Interviewer: How does a nanobody grip a site that mixes acidic side chains, a hydrophobic patch between helices and a serine-rich tail? The target is the uncharacterized protein MT1330 from Mycobacterium tuberculosis.

Target sequence: MFTRRFAASMVGTTLTAATLGLAALGFAGTASASSTDEAFLAQLQADGITPPSAARAIKDAHAVCDALDEGHSAKAVIKAVAKATGLSAKGAKTFAVDAASAYCPQYVTSS

Starting nanobody: QGQLVESGGGLVQPGGSLRLSCADAGDKLSGVPAAWYRQAPGKERELVARITGRGKTDYADFVKGRFTISRDNAKSTLYLQMNSLKPEDTAMYYCARQSINIAGGVDKTYWGQGTRVTVSA

The two are predicted to dock like this:
């Protein structure tokens, strides 16, 4: 079951990359096979969404992108996410935006 | 905003071929759902072929293998190769693409102005 939490508690603890990132930004693009998945899961946590597992979240995120690639409307995709995850409409939209930002960013930029 | 411009239409004899092109000046055809539609005089606009964001294709039953949709993502250009043309293929042909912004909850279909295909002896 997915859950929502306020992300306010993360503000003070996200500094692990702050001092390291500037000199290593050329290497911050160190694309390990899991870097996209880790960024997605971190974004869900920042937005207060707790999935039942990392694997379920990633699977559902790819399903969002698959549906968008098939030409389903944004509204239909958000509704399907709400049904599949049990999240509110607002939470489902947040999940869908995080998923698309990670795996199919063409669907988060206006065109 | 998207601007789609079709080209390649014309007069052709039955059995002939045409290749339609659709260019997007804003480079918005790459990686998004797109399609060709047609409209004969007095008829409703109908789907001819579509291509998904990842390149999977789908065709209306009346195409029966005669048409091929393709996309060059580098050029942001959509194509329709039409072979074995028949008089009933005479129509205005329109390029369409989706513009989806899931953050805004907005999706739109952008249409070109159309290119005319006339199939007659």

Designer: Every structure and binding effect here is computed, with nothing measured. Numbering runs sequentially along each chain. Initially, binder I102 in CDR3 sits in the hydrophobic patch, binder R54 in CDR2 pairs with target D66 and D69, and CDR1 lies against target Q106 and Y107.

Interviewer: Does K to F at position 28, with P to M at position 33, leave binding unchanged?

Designer: No, predicted binding goes down. In CDR1, F28 rests on target S111, but M33 loses proline's contact with target Y107, and binder G31 loses its hydrogen bonds to target Q106 and Y107. Proline's rigidity may organize this loop, though either substitution could be responsible.

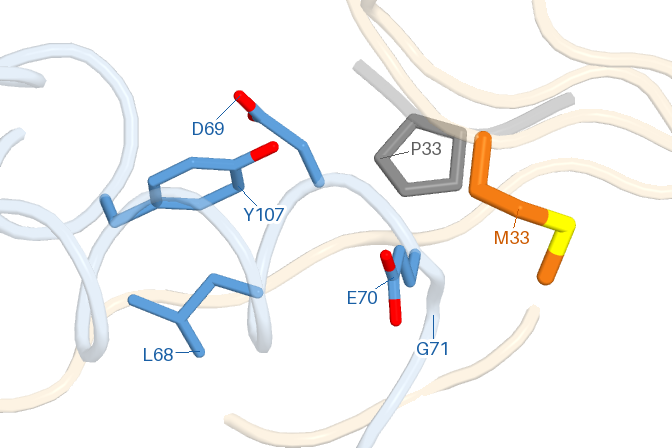
P to M at position 33, with the old side chain gray, the new one orange and target residues, including G71 and Y107, blue. Each close-up shows one of several predicted models, with close polar atoms joined by dashes; the text goes by what most predictions agree on, which may be fewer bonds.

Interviewer: Does K to H at position 28 improve recognition of the target?

Designer: No, predicted recognition is about the same. Histidine settles against target S111, which lysine only grazes, while binder N101 loses target S110. Touching the tail's tip seems to offer little.

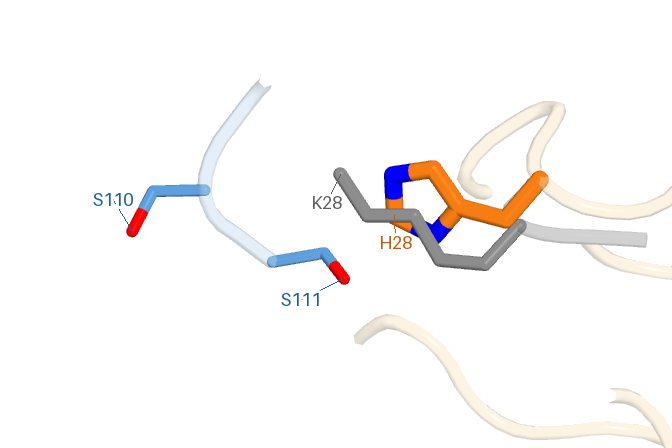
K to H at position 28, near target S110 and S111.

Interviewer: With I to P at position 102, A to Y at position 103 and Y to Q at position 110, is the binder less sticky?

Designer: Yes, it is predicted to be far less sticky, with no reliable placement. Proline lacks the amide hydrogen that binder I102 may need for its backbone bond to target Y107, and tyrosine could crowd target V97. Binder Y110 only skims the tail beforehand, but the effects cannot be separated.

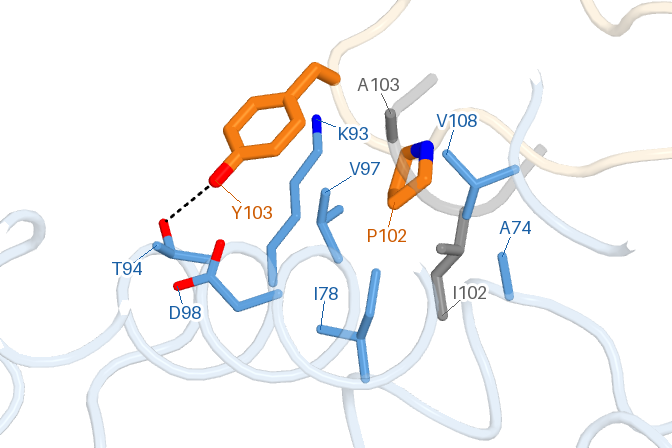
I to P at position 102 and A to Y at position 103, near target A74, K93 and V97.

Interviewer: Evaluate the effect on affinity of G to W at position 31, G to F at position 53 and I to L at position 100.

Designer: Predicted affinity falls sharply, and no convincing complex forms. In the parent sequence, I100 contacts target Y107, G31 bonds through its backbone to target Q106 and Y107, and G53 does so to target D69. Bulky rings probably obstruct such close approaches.

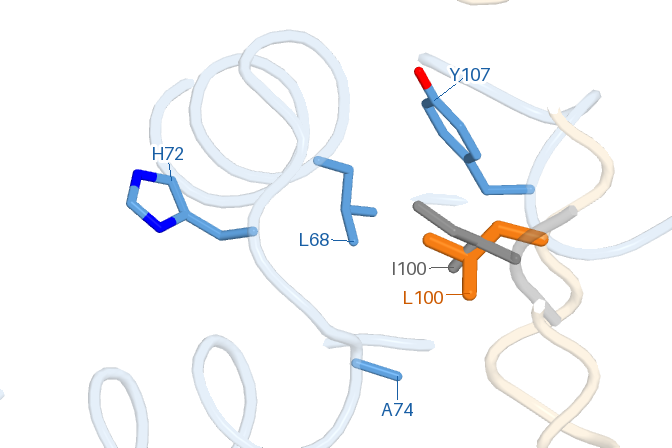
I to L at position 100, near target L68 and Y107.

Interviewer: Do K to G at position 28, K to R at position 56 and S to G at position 99 leave binding unchanged?

Designer: No, predicted binding goes up, and this mutant becomes the parent sequence. In CDR2, R56 forms a salt bridge with target E70, which lysine hardly reaches. Neither glycine holds a contact, so arginine's broad charged group is the likeliest contributor.

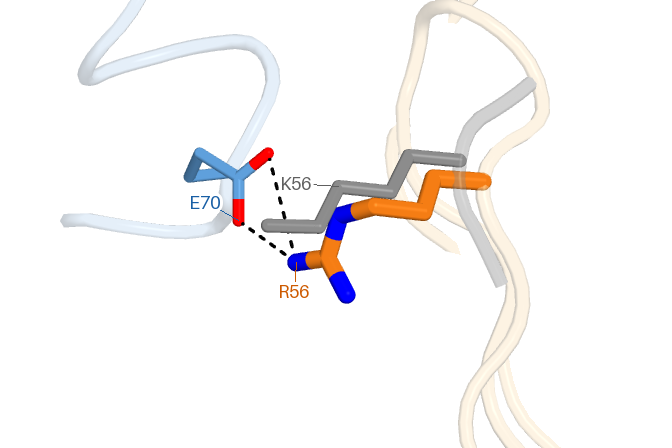
K to R at position 56, near target E70.

Interviewer: Do G to D at position 31 and P to Q at position 33 improve recognition?

Designer: No, predicted recognition worsens greatly, leaving the binder's position uncertain. Binder G31 bonds to target Q106 and Y107, while binder P33 lies against target D69, G71 and Y107. Replacing both may distort CDR1.

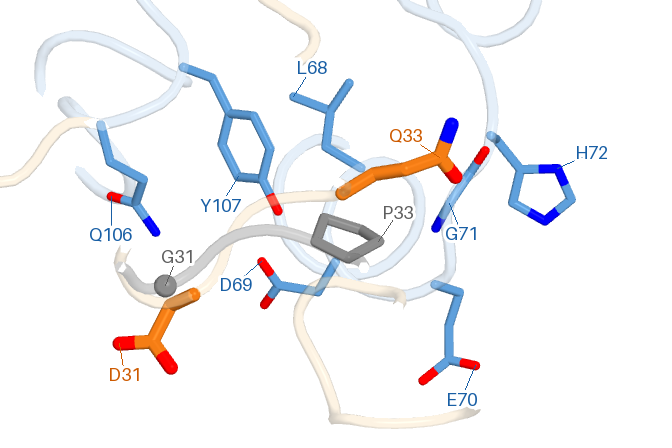
G to D at position 31 and P to Q at position 33, near target D69, Q106 and Y107.

Interviewer: With G to S at position 99, G to N at position 104 and V to D at position 106, is the binder less sticky?

Designer: No, it is modelled as about equally sticky. Binder S99 hydrogen bonds to the backbone of target S111, while the other new CDR3 residues make little or no contact. An exposed bond may gain little over bonding to water.

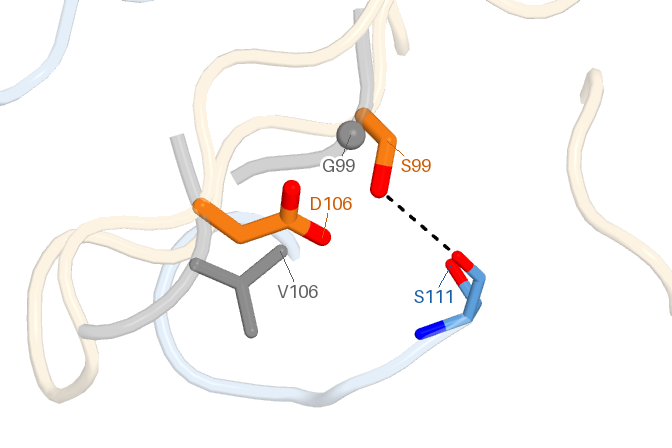
G to S at position 99 and V to D at position 106, with target S111.

Interviewer: Evaluate G to E at position 105.

Designer: There is no discernible effect on predicted affinity. Where glycine has no stable contact, glutamate touches target I78 and forms a salt bridge with target K93. The cost of desolvating the charge may cancel the gain.

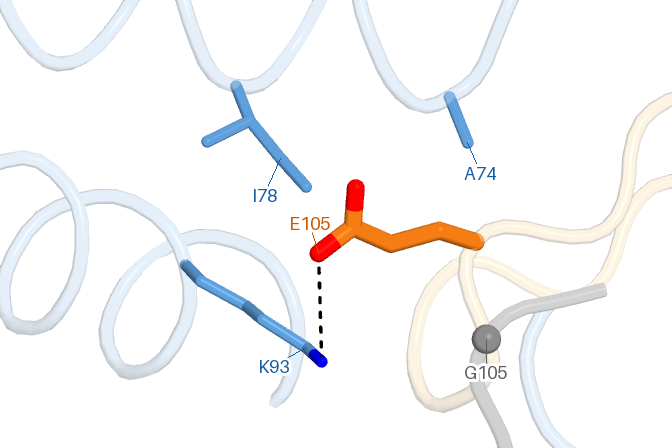
G to E at position 105, near target I78 and K93.

Interviewer: Do V to N at position 32, T to G at position 52 and I to V at position 102 leave binding unchanged?

Designer: No, predicted binding drops steeply. Binder N32 gives up valine's packing against target Q106 and Y107, position 52 loses target E70, and neighboring G53 loses its bond to target D69. Binder V102 stays in the hydrophobic patch, so I suspect the other substitutions.

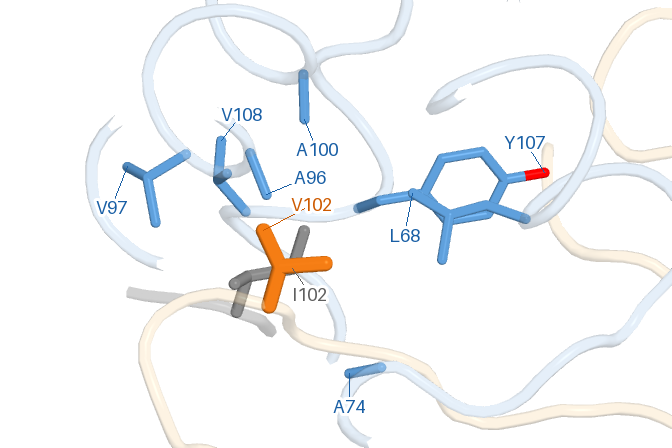
I to V at position 102, near target L68, A74 and V97.

Interviewer: Does D to E at position 107 improve recognition?

Designer: No, predicted recognition worsens. Binder D107 hydrogen bonds to the backbone of target A74 and K75, at a helix start where exposed amides welcome a carboxylate. Glutamate loses the K75 bond, perhaps because it is too long.

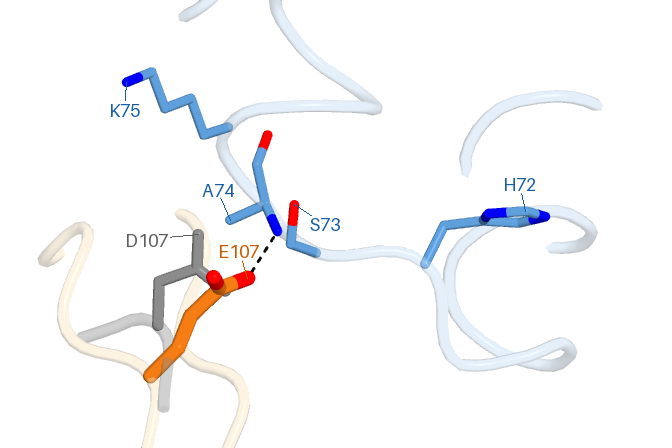
D to E at position 107, near target S73, A74 and K75.

Interviewer: With R to N at position 54, is the binder less sticky?

Designer: Yes, far less sticky in the prediction, with no dependable binding arrangement. Short, neutral asparagine cannot replace arginine's salt bridges to target D66 and D69, which suggests that this pairing anchors CDR2.

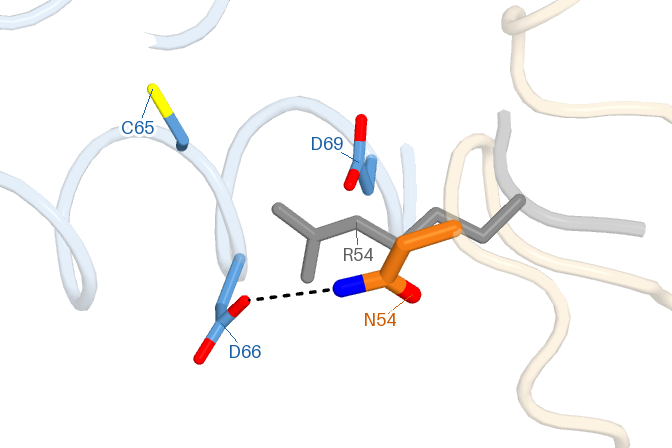
R to N at position 54, near target D66 and D69.

Interviewer: Evaluate G to N at position 104 together with D to E at position 107.

Designer: Predicted affinity is essentially unchanged. Binder N104 holds no contact, and binder E107 touches target S73 without aspartate's hydrogen bonds. The contacts don't explain why glutamate is tolerated here, but those bonds appear not to be indispensable.

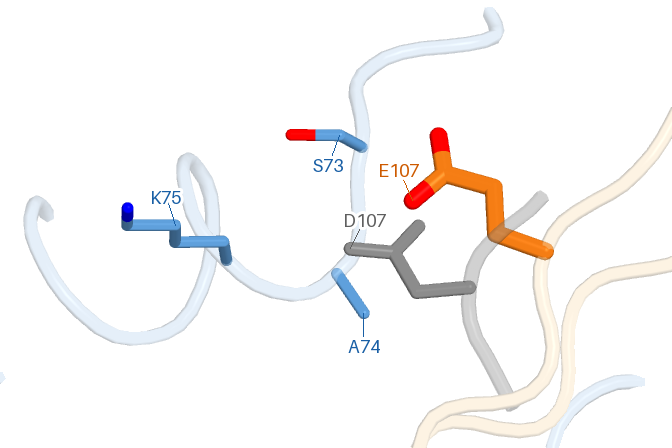
D to E at position 107, beside target S73, A74 and K75.

Interviewer: Does G to S at position 104 leave binding unchanged?

Designer: No, predicted binding rises, making this the parent sequence. Neither residue steadily touches the target, though binder I102 gains target I78. Serine may shape CDR3 favorably, but simply removing glycine seems insufficient, since neither mutant with asparagine here improves.

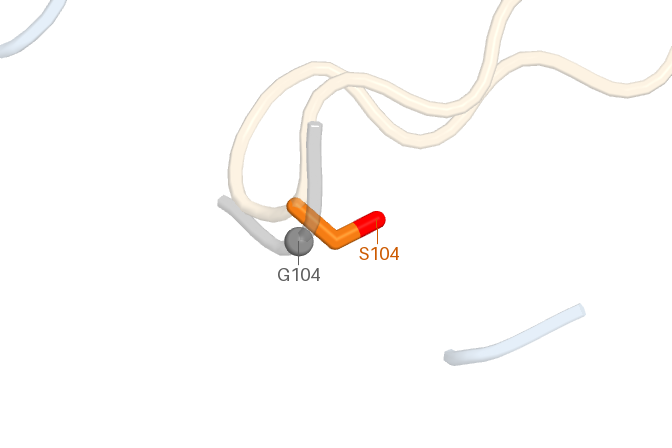
G to S at position 104, with no target residue close enough to draw.

Interviewer: Do I to V at position 102 and A to L at position 103 improve recognition?

Designer: Yes, predicted recognition improves slightly, and both are carried forward. Binder V102 trades target V77, I78 and A96 for L68, keeping its backbone bond to target Y107. Binder L103 retains alanine's contacts with target K93 and V97, and binder I100 gains target G71 and A74. The loop may fit a little more snugly overall.

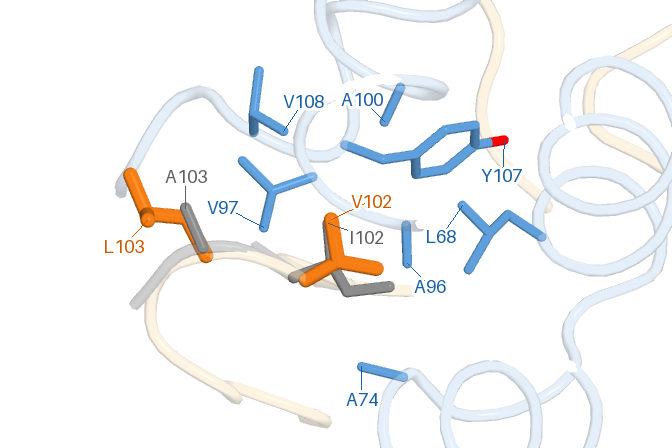
I to V at position 102 and A to L at position 103, near target L68, A74, V97 and Y107.

Interviewer: With R to D at position 54 and D to W at position 107, is the binder less sticky?

Designer: Yes, it is expected to be far less sticky, and its placement is unreliable. Aspartate would put a negative charge against arginine's former partner, target D66, while tryptophan removes the carboxylate bonding to target A74. Both plausibly hurt.

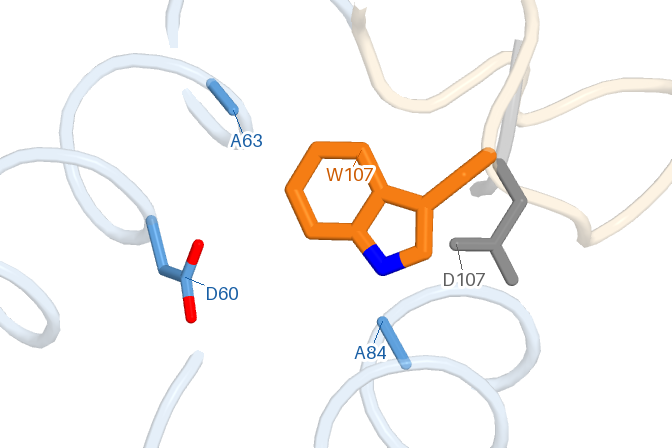
D to W at position 107, with the old binder laid onto the new pose, near target D60, A63 and A84.

Interviewer: Evaluate R to K at position 56.

Designer: Predicted affinity decreases slightly. The salt bridge to target E70 disappears, although binder D27 picks up tail contacts. This reversal isolates a modest benefit from arginine.

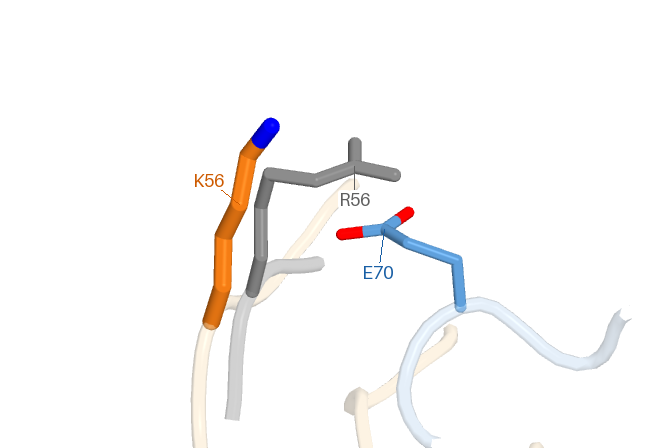
R to K at position 56, near target E70.

Interviewer: Do V to N at position 32, A to V at position 34 and K to A at position 108 leave binding unchanged?

Designer: No, predicted binding dips slightly. Binder N32 bonds to target S110, but binder G31 loses its bonds to target Q106 and Y107, suggesting that CDR1 shifts. Binder positions 34 and 108 have no lasting contact before or after.

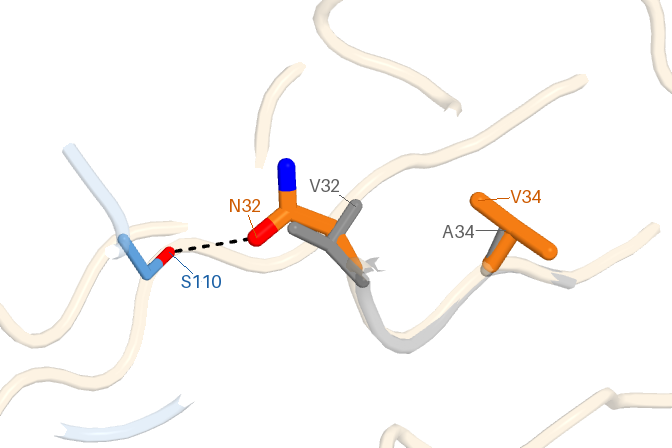
V to N at position 32 and A to V at position 34, with the old binder laid onto the new pose, near target S110.

Interviewer: Does N to V at position 101 improve recognition?

Designer: No, predicted recognition is far worse. This residue's contact moves from target V108 to T109, binder V102 loses target A74, and binder Y110 loses its bond to target S111. Other contacts appear, so the size of the drop isn't well explained.

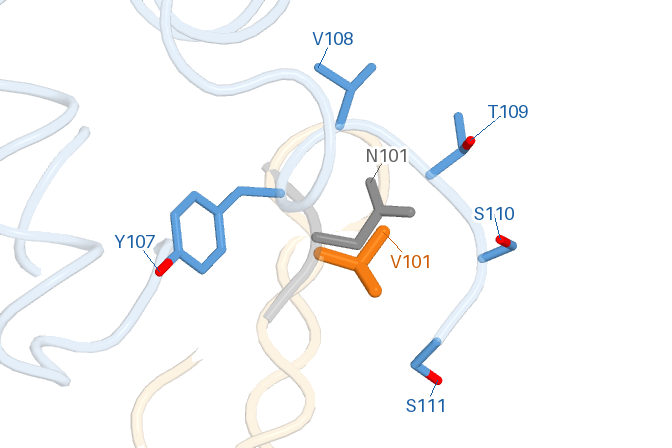
N to V at position 101, near target V108 and T109.

Interviewer: Which design comes out best overall?

Designer: The one carrying G28, R56, G99, V102, L103 and S104. It is predicted to bind far better than the start, with a confidently modelled interface.

Final sequence: QGQLVESGGGLVQPGGSLRLSCADAGDGLSGVPAAWYRQAPGKERELVARITGRGRTDYADFVKGRFTISRDNAKSTLYLQMNSLKPEDTAMYYCARQGINVLSGVDKTYWGQGTRVTVSA

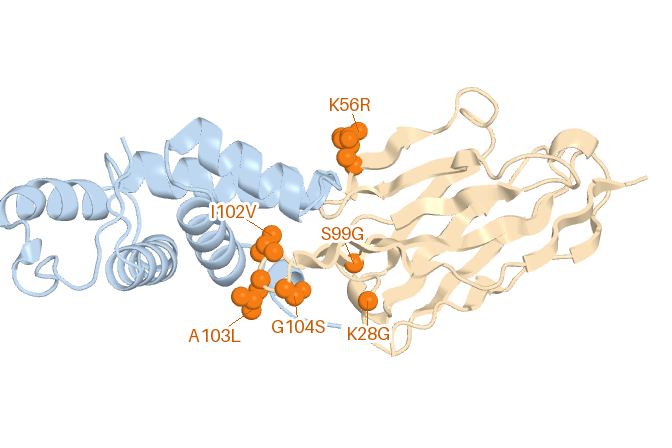
The final complex, with the target pale blue, the binder pale orange and side chains that differ from the start as orange spheres.

Interviewer: What does this target want from a binder?

Designer: The predictions favor arginines facing its acidic edge, with binder R54 at target D66, and binder R50 and R56 at target E70. They favor aliphatic side chains at binder positions 100, 102 and 103, covering target L68, A74, V97 and Y107. Around these, the binder does best with N101, S104 and a short carboxylate at 107, while G31, P33, T52 and G53 preserve a close fit.

They argue against removing the positive charge at binder position 54 or putting valine at 101. Less certainly, because the substitutions come in groups, they disfavor proline at 102 and bulk at 31 or 53. Extra contacts with the target's serine tail bring no reliable predicted gain.